User: A glutamate on one of the target's helices meets several side chains of a nanobody at once. The target is a flavin reductase family protein from Bacteroidaceae.

Target sequence: MTKGNLNNLDKSFVQNLSNNWALVTSGASDNYNMMTVNWGGIGFLWNKPVLFIFIRPERYTFEFIEKYDYFSLSFLKDDFSNVHEVCGMQSGRYINKIKETNLNPIITKNGCMLFEESILSVECKKIYSHQMSQMNYENHEFHSMIKDKGSDHKMYIAEIIDIWVND

Starting nanobody: QVQLQESGGGLVEAGGSLRLSCLGSGLISSIKYTGWFRQAPGKEREFVASISRDGSYTNYADSVKGRFTISRDNAKNTVYLQMSSLKPEDTAVYYCAGLLPDFYLVWGQGTQVTVSS

Here is the predicted structure of the unmutated complex.
């Protein structure tokens, strides 16, 4: 993978996230985990480019994202889309997702974990987090979509440190 | 508003075969992966097998590979688990699961499989 820039985060970001999904990866080179997500966004806050992710406390990756300063968001190449069966349907509490997916890790200078099989990866450092709660929903219908399924998401806002691409 | 209903469990001799069925109803077109998990008494629920919506991708736990086959019939909204060469350690409640768009799993009620020696 080679360094990209903010222009790689283009108008297709939301469509790619919702339709193709992504991996959130957190941890250290000897102990990391990942999960499939389709919630997220990009923006500009604190005079910095930022990325938003949303993680439920029940997910194994939550333990990693709470502990480590850096995480990545990776969009995989099309022929690796079935990685999302492992990372979306199964839990790293019970299986070794690294072994089961056969993804090839790359480590950045900040210790952030990426995968060679990605078309685009965003290296992020956490700035702010907030647990979503019922009291803050302006439209109760949206809280009702998740209330019987488990905890609501914790939102993380992170600075975009680097962007990585495959040519 | 997806519902899954398992059937086909029962008592079988070691070395025997069973076919489990998972009937889906509701917004099942939104489920990209459907699979089987099992839970033996006193153990955590474990992954058994999964299949993609179009049937082109399957995955199996190492403990069942070569003995179990997952398949689907989209006209009947049904996913099957063909179990062969059954062993006493395959004794468990088998659950069908579907991966929802919000990455929660929808679960069936489970069906008991008991393999006698």

How do they fit together?

Model: With each chain numbered sequentially, not by an antibody scheme, that residue is the target's Glu85. The binder's Ser50, Tyr57 and Asn59 in CDR2 hydrogen-bond to it, and Tyr33 in CDR1 rests against it. CDR3 reaches from the target's Met89 across to Trp21, Asn38 and Lys149. All structures and outcomes here are computed predictions for the interface, not measurements.

User: The starting nanobody is our working design. What happens with asparagine in place of Tyr33, glutamine in place of Tyr57 and isoleucine in place of Leu105?

Model: Predicted affinity is much lower. Both tyrosines lie against the target's Glu85, and Leu105 against its Met89. The variant has no reliable pose, so its contacts are unknown and no single mutation can be blamed.

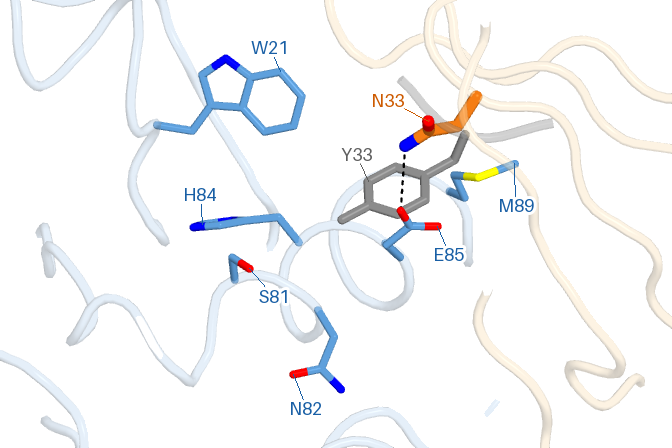
Asparagine in place of Tyr33 near the target's Glu85, with the old side chain gray, the new one orange and target residues blue. These views use one predicted model apiece and draw its polar contacts as dashes; the discussion ignores those that don't recur across predictions.

User: What about alanine in place of Tyr104?

Model: It is a poorer predicted binder. This CDR3 tyrosine lies along the target's Arg56, Lys149 and Gly150 and hydrogen-bonds to the backbone of Ser151. Alanine only grazes Arg56, probably giving up that grip with too little in return.

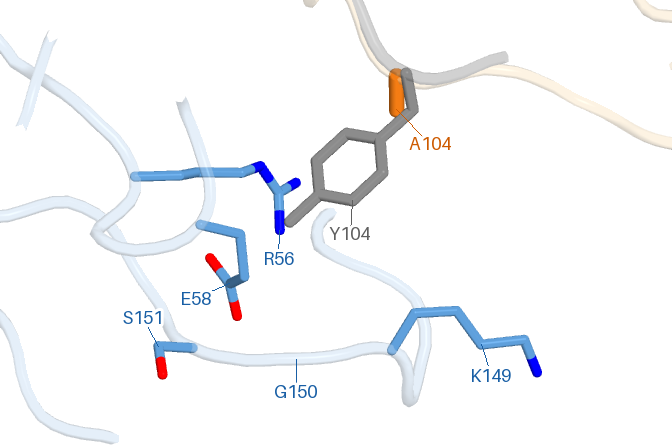
Alanine in place of Tyr104, with the target's Arg56, Lys149 and Ser151.

User: And leucine in place of Tyr33?

Model: Predicted affinity is far lower, and the complex cannot be modelled with confidence. Since this mutation stands alone, it suggests that a hydrophobic side chain is no substitute for tyrosine's ring and hydroxyl beside the target's Glu85.

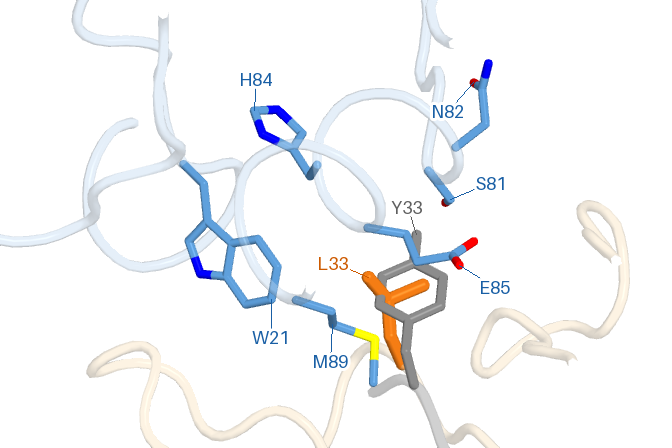
Leucine in place of Tyr33, near the target's Asn82 and Glu85.

User: How does arginine in place of Leu99 fare?

Model: It makes a much poorer predicted binder. This CDR3 leucine sits on the target's Gly88 and Met89, a nonpolar patch that plausibly suits a long, charged side chain badly. No dependable pose shows where the arginine goes.

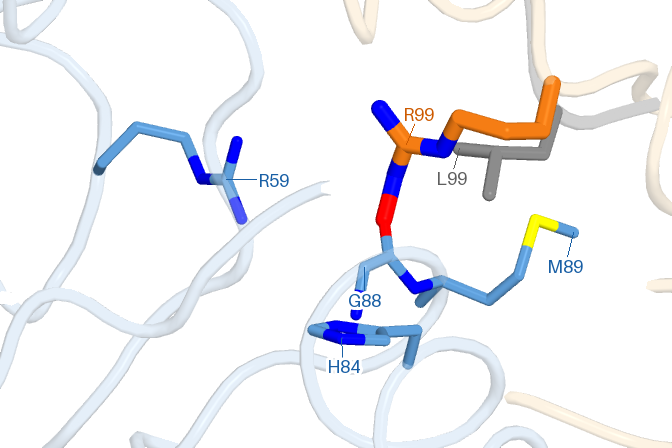
Arginine in place of Leu99, with the target's Gly88 and Met89.

User: Suppose we put arginine in place of Tyr33, threonine in place of Tyr57 and arginine in place of Asp102?

Model: Predicted affinity ends up much lower, with the binder's position uncertain. Both rings beside the target's Glu85 go, as does the negative charge that forms a salt bridge with its Lys149. Any of these losses could contribute.

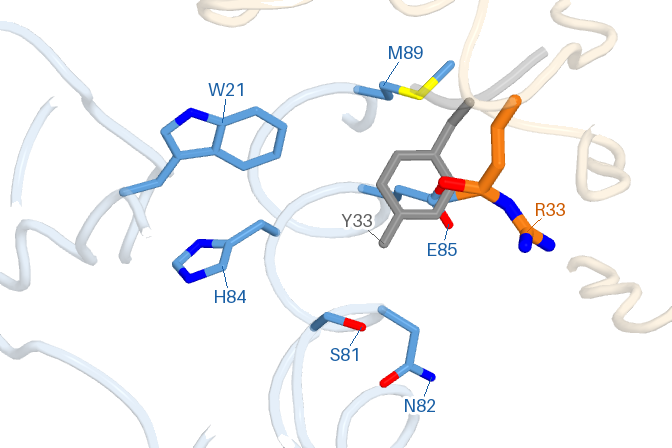
Arginine in place of Tyr33, near the target's His84 and Glu85.

User: What of phenylalanine in place of Lys32, histidine in place of Phe103 and isoleucine in place of Leu105?

Model: That is a far poorer predicted binder. In the working design, Lys32 touches the target's Trp21, Phe103 covers its Trp21, Thr36, Val37 and Asn38, and Leu105 meets its Met89. The variant settles into no trustworthy arrangement, and the three effects cannot be separated.

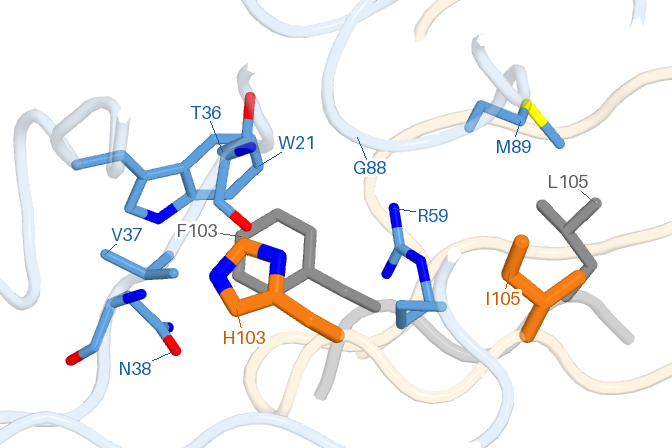
Histidine in place of Phe103 and isoleucine in place of Leu105, with the target's Trp21, Val37 and Met89.

User: What does arginine in place of Pro101 do?

Model: Predicted affinity is much lower. Proline and arginine both make a backbone hydrogen bond to the target's Asn38 from this CDR3 position, so the contacts do not explain the drop.

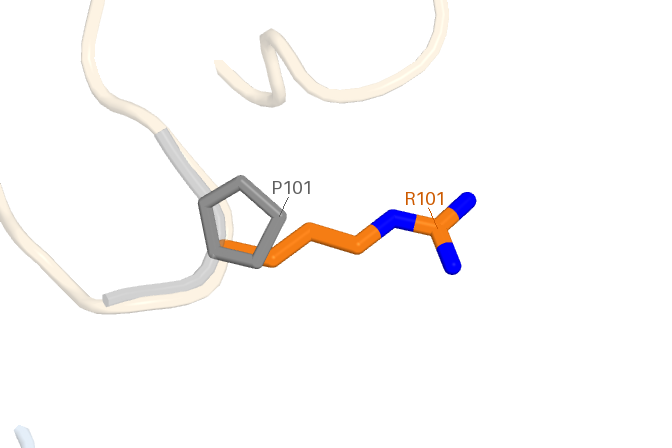
Arginine in place of Pro101, with no target residue near enough to draw.

User: And glutamine in place of Phe103?

Model: This is a better predicted binder, and it becomes the working design. The ring's contacts with the target's Trp21 and Thr36 to Asn38 give way to contact with Met35 and a hydrogen bond to the backbone of Phe54. A polar tip may suit this spot because it can pair with a strand's backbone. Elsewhere, the binder's Tyr33 gains contact with the target's Asn82 and His84, and its Pro101 with the target's Trp21.

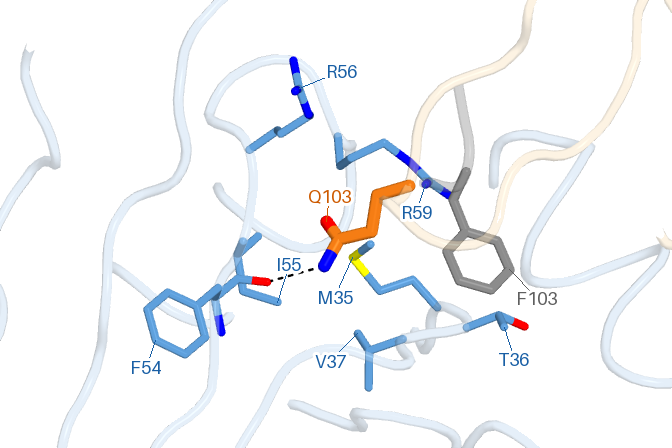
Glutamine in place of Phe103, with the target's Met35 and Phe54.

User: Building on that, what about glycine in place of Pro101?

Model: Predicted affinity is higher, so the working design takes this mutation too. Glycine gives up proline's contact with the target's Trp21 but hydrogen-bonds to Asn38, backbone to backbone. The binder's Leu100 gains a backbone bond to that same asparagine and its Gln103 reaches the target's Arg56, although its Asp102 loses the salt bridge to Lys149. Having no side chain may let the loop settle more closely than proline or arginine allows.

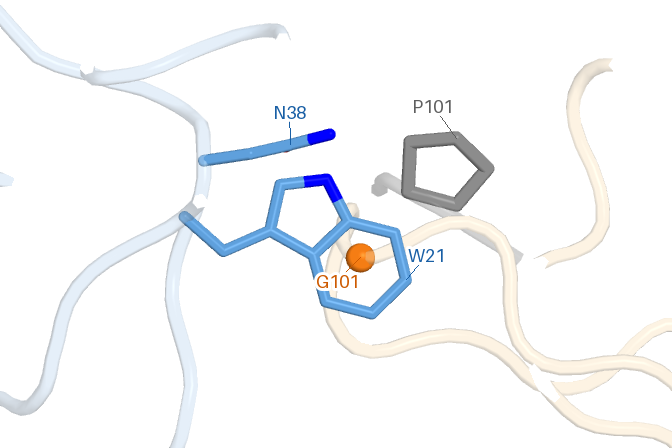
Glycine in place of Pro101, beside the target's Trp21 and Asn38.

User: How about asparagine in place of Ser50?

Model: The result is a much poorer predicted binder. Serine's hydroxyl hydrogen-bonds to the target's Glu85, whereas asparagine touches Glu85 and Met89 without making that bond. The larger side chain probably cannot find the right geometry.

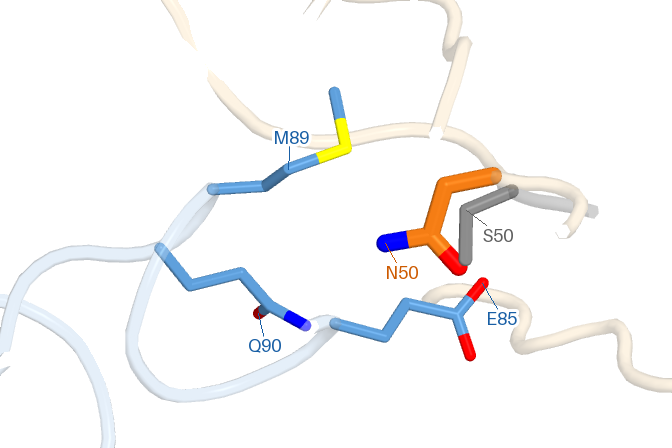
Asparagine in place of Ser50, with the target's Glu85 and Met89.

User: What follows from glutamine in place of Lys32, tyrosine in place of Asn59 and serine in place of Leu105?

Model: Predicted affinity is far lower, and no convincing pose emerges. Lys32 now hydrogen-bonds to the backbone of the target's Asn19, Asn59 bonds to its Glu85, and Leu105 covers its Met89. All are disturbed together, so which matters most stays open.

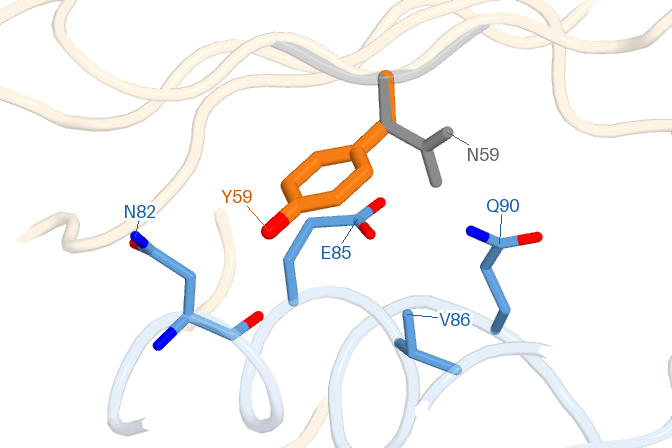
Tyrosine in place of Asn59, overlaid on the earlier design's pose near the target's Glu85 and Val86.

User: And asparagine in place of Tyr57, glutamine in place of Gly101 and phenylalanine in place of Leu105?

Model: Together they give a much poorer predicted binder. Asn57 still touches the target's Asn82 but loses Glu85. Gln101 only brushes the target's Trp21 and Asn38, and the backbone bonds from binder positions 100 and 101 disappear. Phe105 keeps contact with the target's Met89. The lost hydrogen bonds are a plausible cause, though no mutation is isolated.

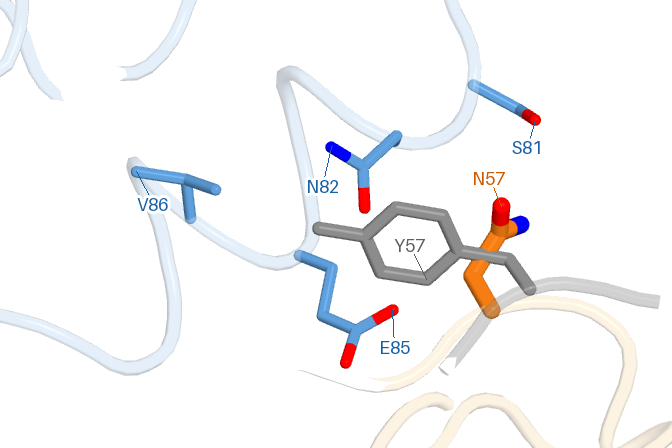
Asparagine in place of Tyr57, with the target's Asn82 and Glu85.

User: What about arginine in place of Ser30, methionine in place of Ser50 and glutamate in place of Gly101?

Model: Predicted affinity is much lower, with no credible model of the complex. Ser30 has no consistent target contact to lose. The other mutations remove a hydroxyl bonded to the target's Glu85 and add bulk beside its Asn38, and either might be costly.

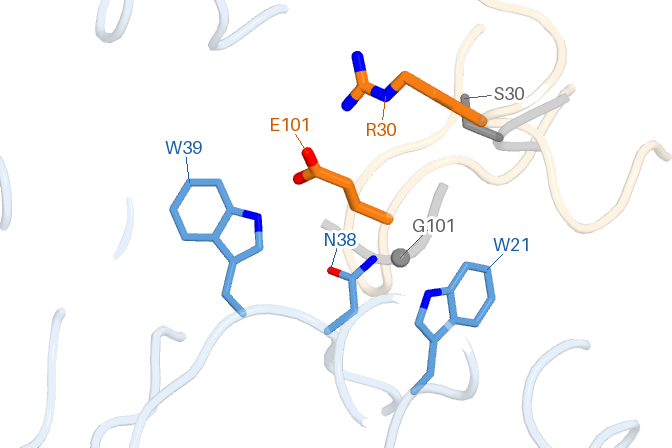
Glutamate in place of Gly101 and arginine in place of Ser30, with the target's Trp21, Asn38 and Trp39.

User: How does the design fare with glutamine in place of Asp102, aspartate in place of Gln103 and asparagine in place of Tyr104?

Model: It is a better predicted binder, and all three mutations enter the working design. Asp102 had been contacting the target's Trp39 and His153. Gln102 instead lies along its Met35, Val37, Asn38 and Trp39, hydrogen-bonding to the backbones of Asn38, Trp39 and Phe54. Asp103 trades glutamine's bonds with the backbone of the target's Phe54 and Arg56 for a salt bridge to Arg59 and a hydrogen bond to His153.

Asn104 hardly reaches the target's Lys149, and binder positions 100 and 101 lose their backbone bonds to Asn38. The new polar contacts seem to outweigh these losses, which could explain why tyrosine is dispensable here but missed in the alanine round. The credit belongs to the set.

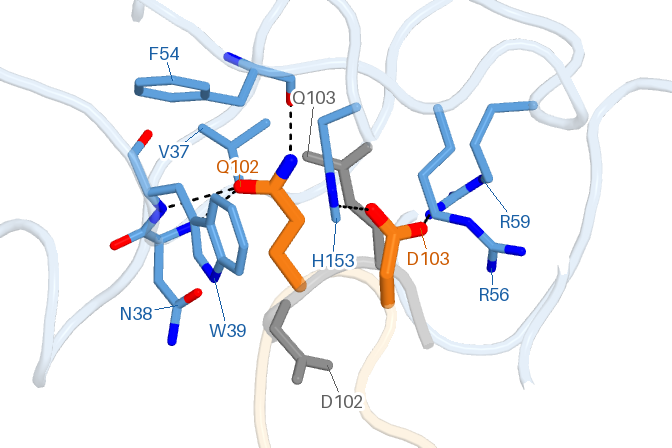
Aspartate in place of Gln103 and glutamine in place of Asp102, with the target's Asn38, Trp39, Phe54, Arg59 and His153.

User: What does tryptophan in place of Tyr57 bring?

Model: Predicted affinity is lower. Tryptophan still rests on the target's Asn82 and Glu85, but the hydrogen bond to Glu85 is gone. That suggests tyrosine's hydroxyl matters as well as its ring.

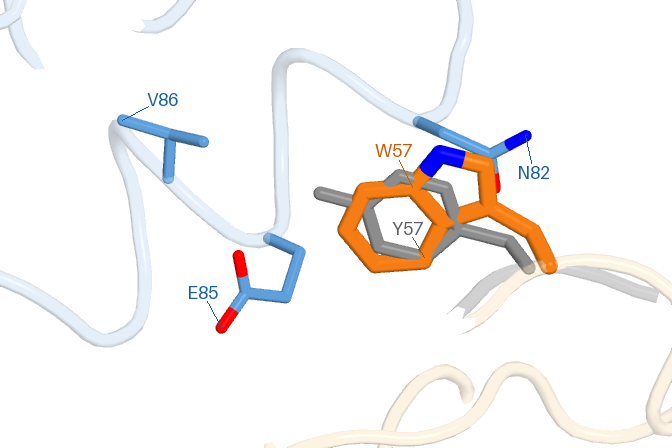
Tryptophan in place of Tyr57, beside the target's Asn82 and Glu85.

User: And serine in place of Lys32, glutamine in place of Tyr33 and tyrosine in place of Ser50?

Model: This variant is a far poorer predicted binder, with an unresolved pose. Tyr33 by now hydrogen-bonds to the target's Asn82 and the backbone of Ser81. Those bonds are put at risk along with Lys32's to the target's Asn19 and Ser50's to its Glu85, so the blame cannot be assigned.

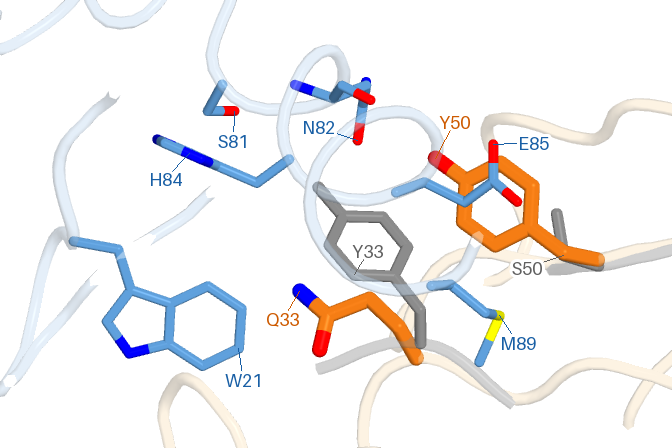
Glutamine in place of Tyr33 and tyrosine in place of Ser50, overlaid on the earlier design's pose near the target's Asn82 and Glu85.

User: What about glutamine in place of Gly35?

Model: Predicted affinity is much lower. This CDR1 glycine just grazes the target's Met89, while glutamine presses against it and hydrogen-bonds to Glu85. However, the binder's Tyr33 loses the target's Asn82, and its Glu44 loses a hydrogen bond to the target's Tyr94. The added bulk may shift the binder, costing more than the new bond earns.

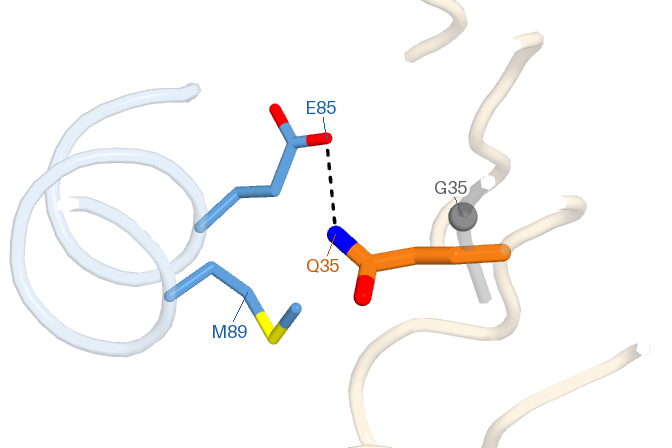
Glutamine in place of Gly35, with the target's Glu85 and Met89.

User: Which design comes out best overall?

Model: The one with Gly101, Gln102, Asp103 and Asn104, all in CDR3. Its predicted affinity is far higher than the starting nanobody's, and its interface is modelled with confidence.

Final sequence: QVQLQESGGGLVEAGGSLRLSCLGSGLISSIKYTGWFRQAPGKEREFVASISRDGSYTNYADSVKGRFTISRDNAKNTVYLQMSSLKPEDTAVYYCAGLLGQDNLVWGQGTQVTVSS

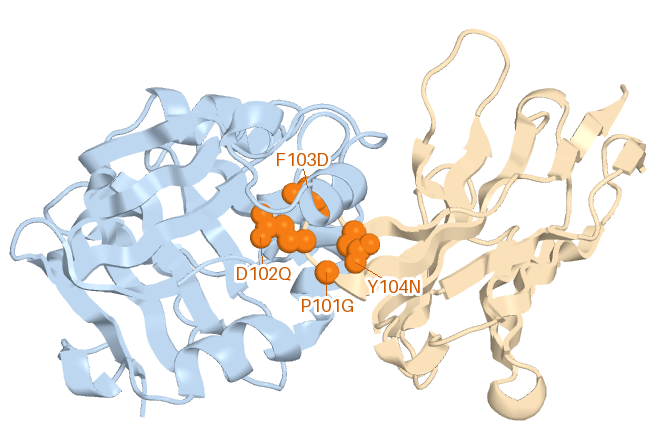
The whole final complex, with the target pale blue, the binder pale orange and side chains that differ from the start as orange spheres.

User: So what does this target want from a binder?

Model: Around the target's Glu85, the predictions favor tyrosines at binder positions 33 and 57, a small hydroxyl at 50 and glycine at 35. Asn59 bonds there too, though it never changes alone. The target's Met89 is covered by the binder's Phe37, Leu99 and Leu105, and of these only Leu99 is tested singly.

In CDR3, the predictions favor glycine at 101, followed by a polar set: glutamine at 102 to pair with the target's backbone at Asn38, Trp39 and Phe54, and aspartate at 103 to face its Arg59 and His153. They argue against arginine at binder positions 99 and 101, extra bulk at 35 and 50, trimming Tyr104 with nothing to compensate, and giving up the existing hydrogen bonds to the target's Glu85.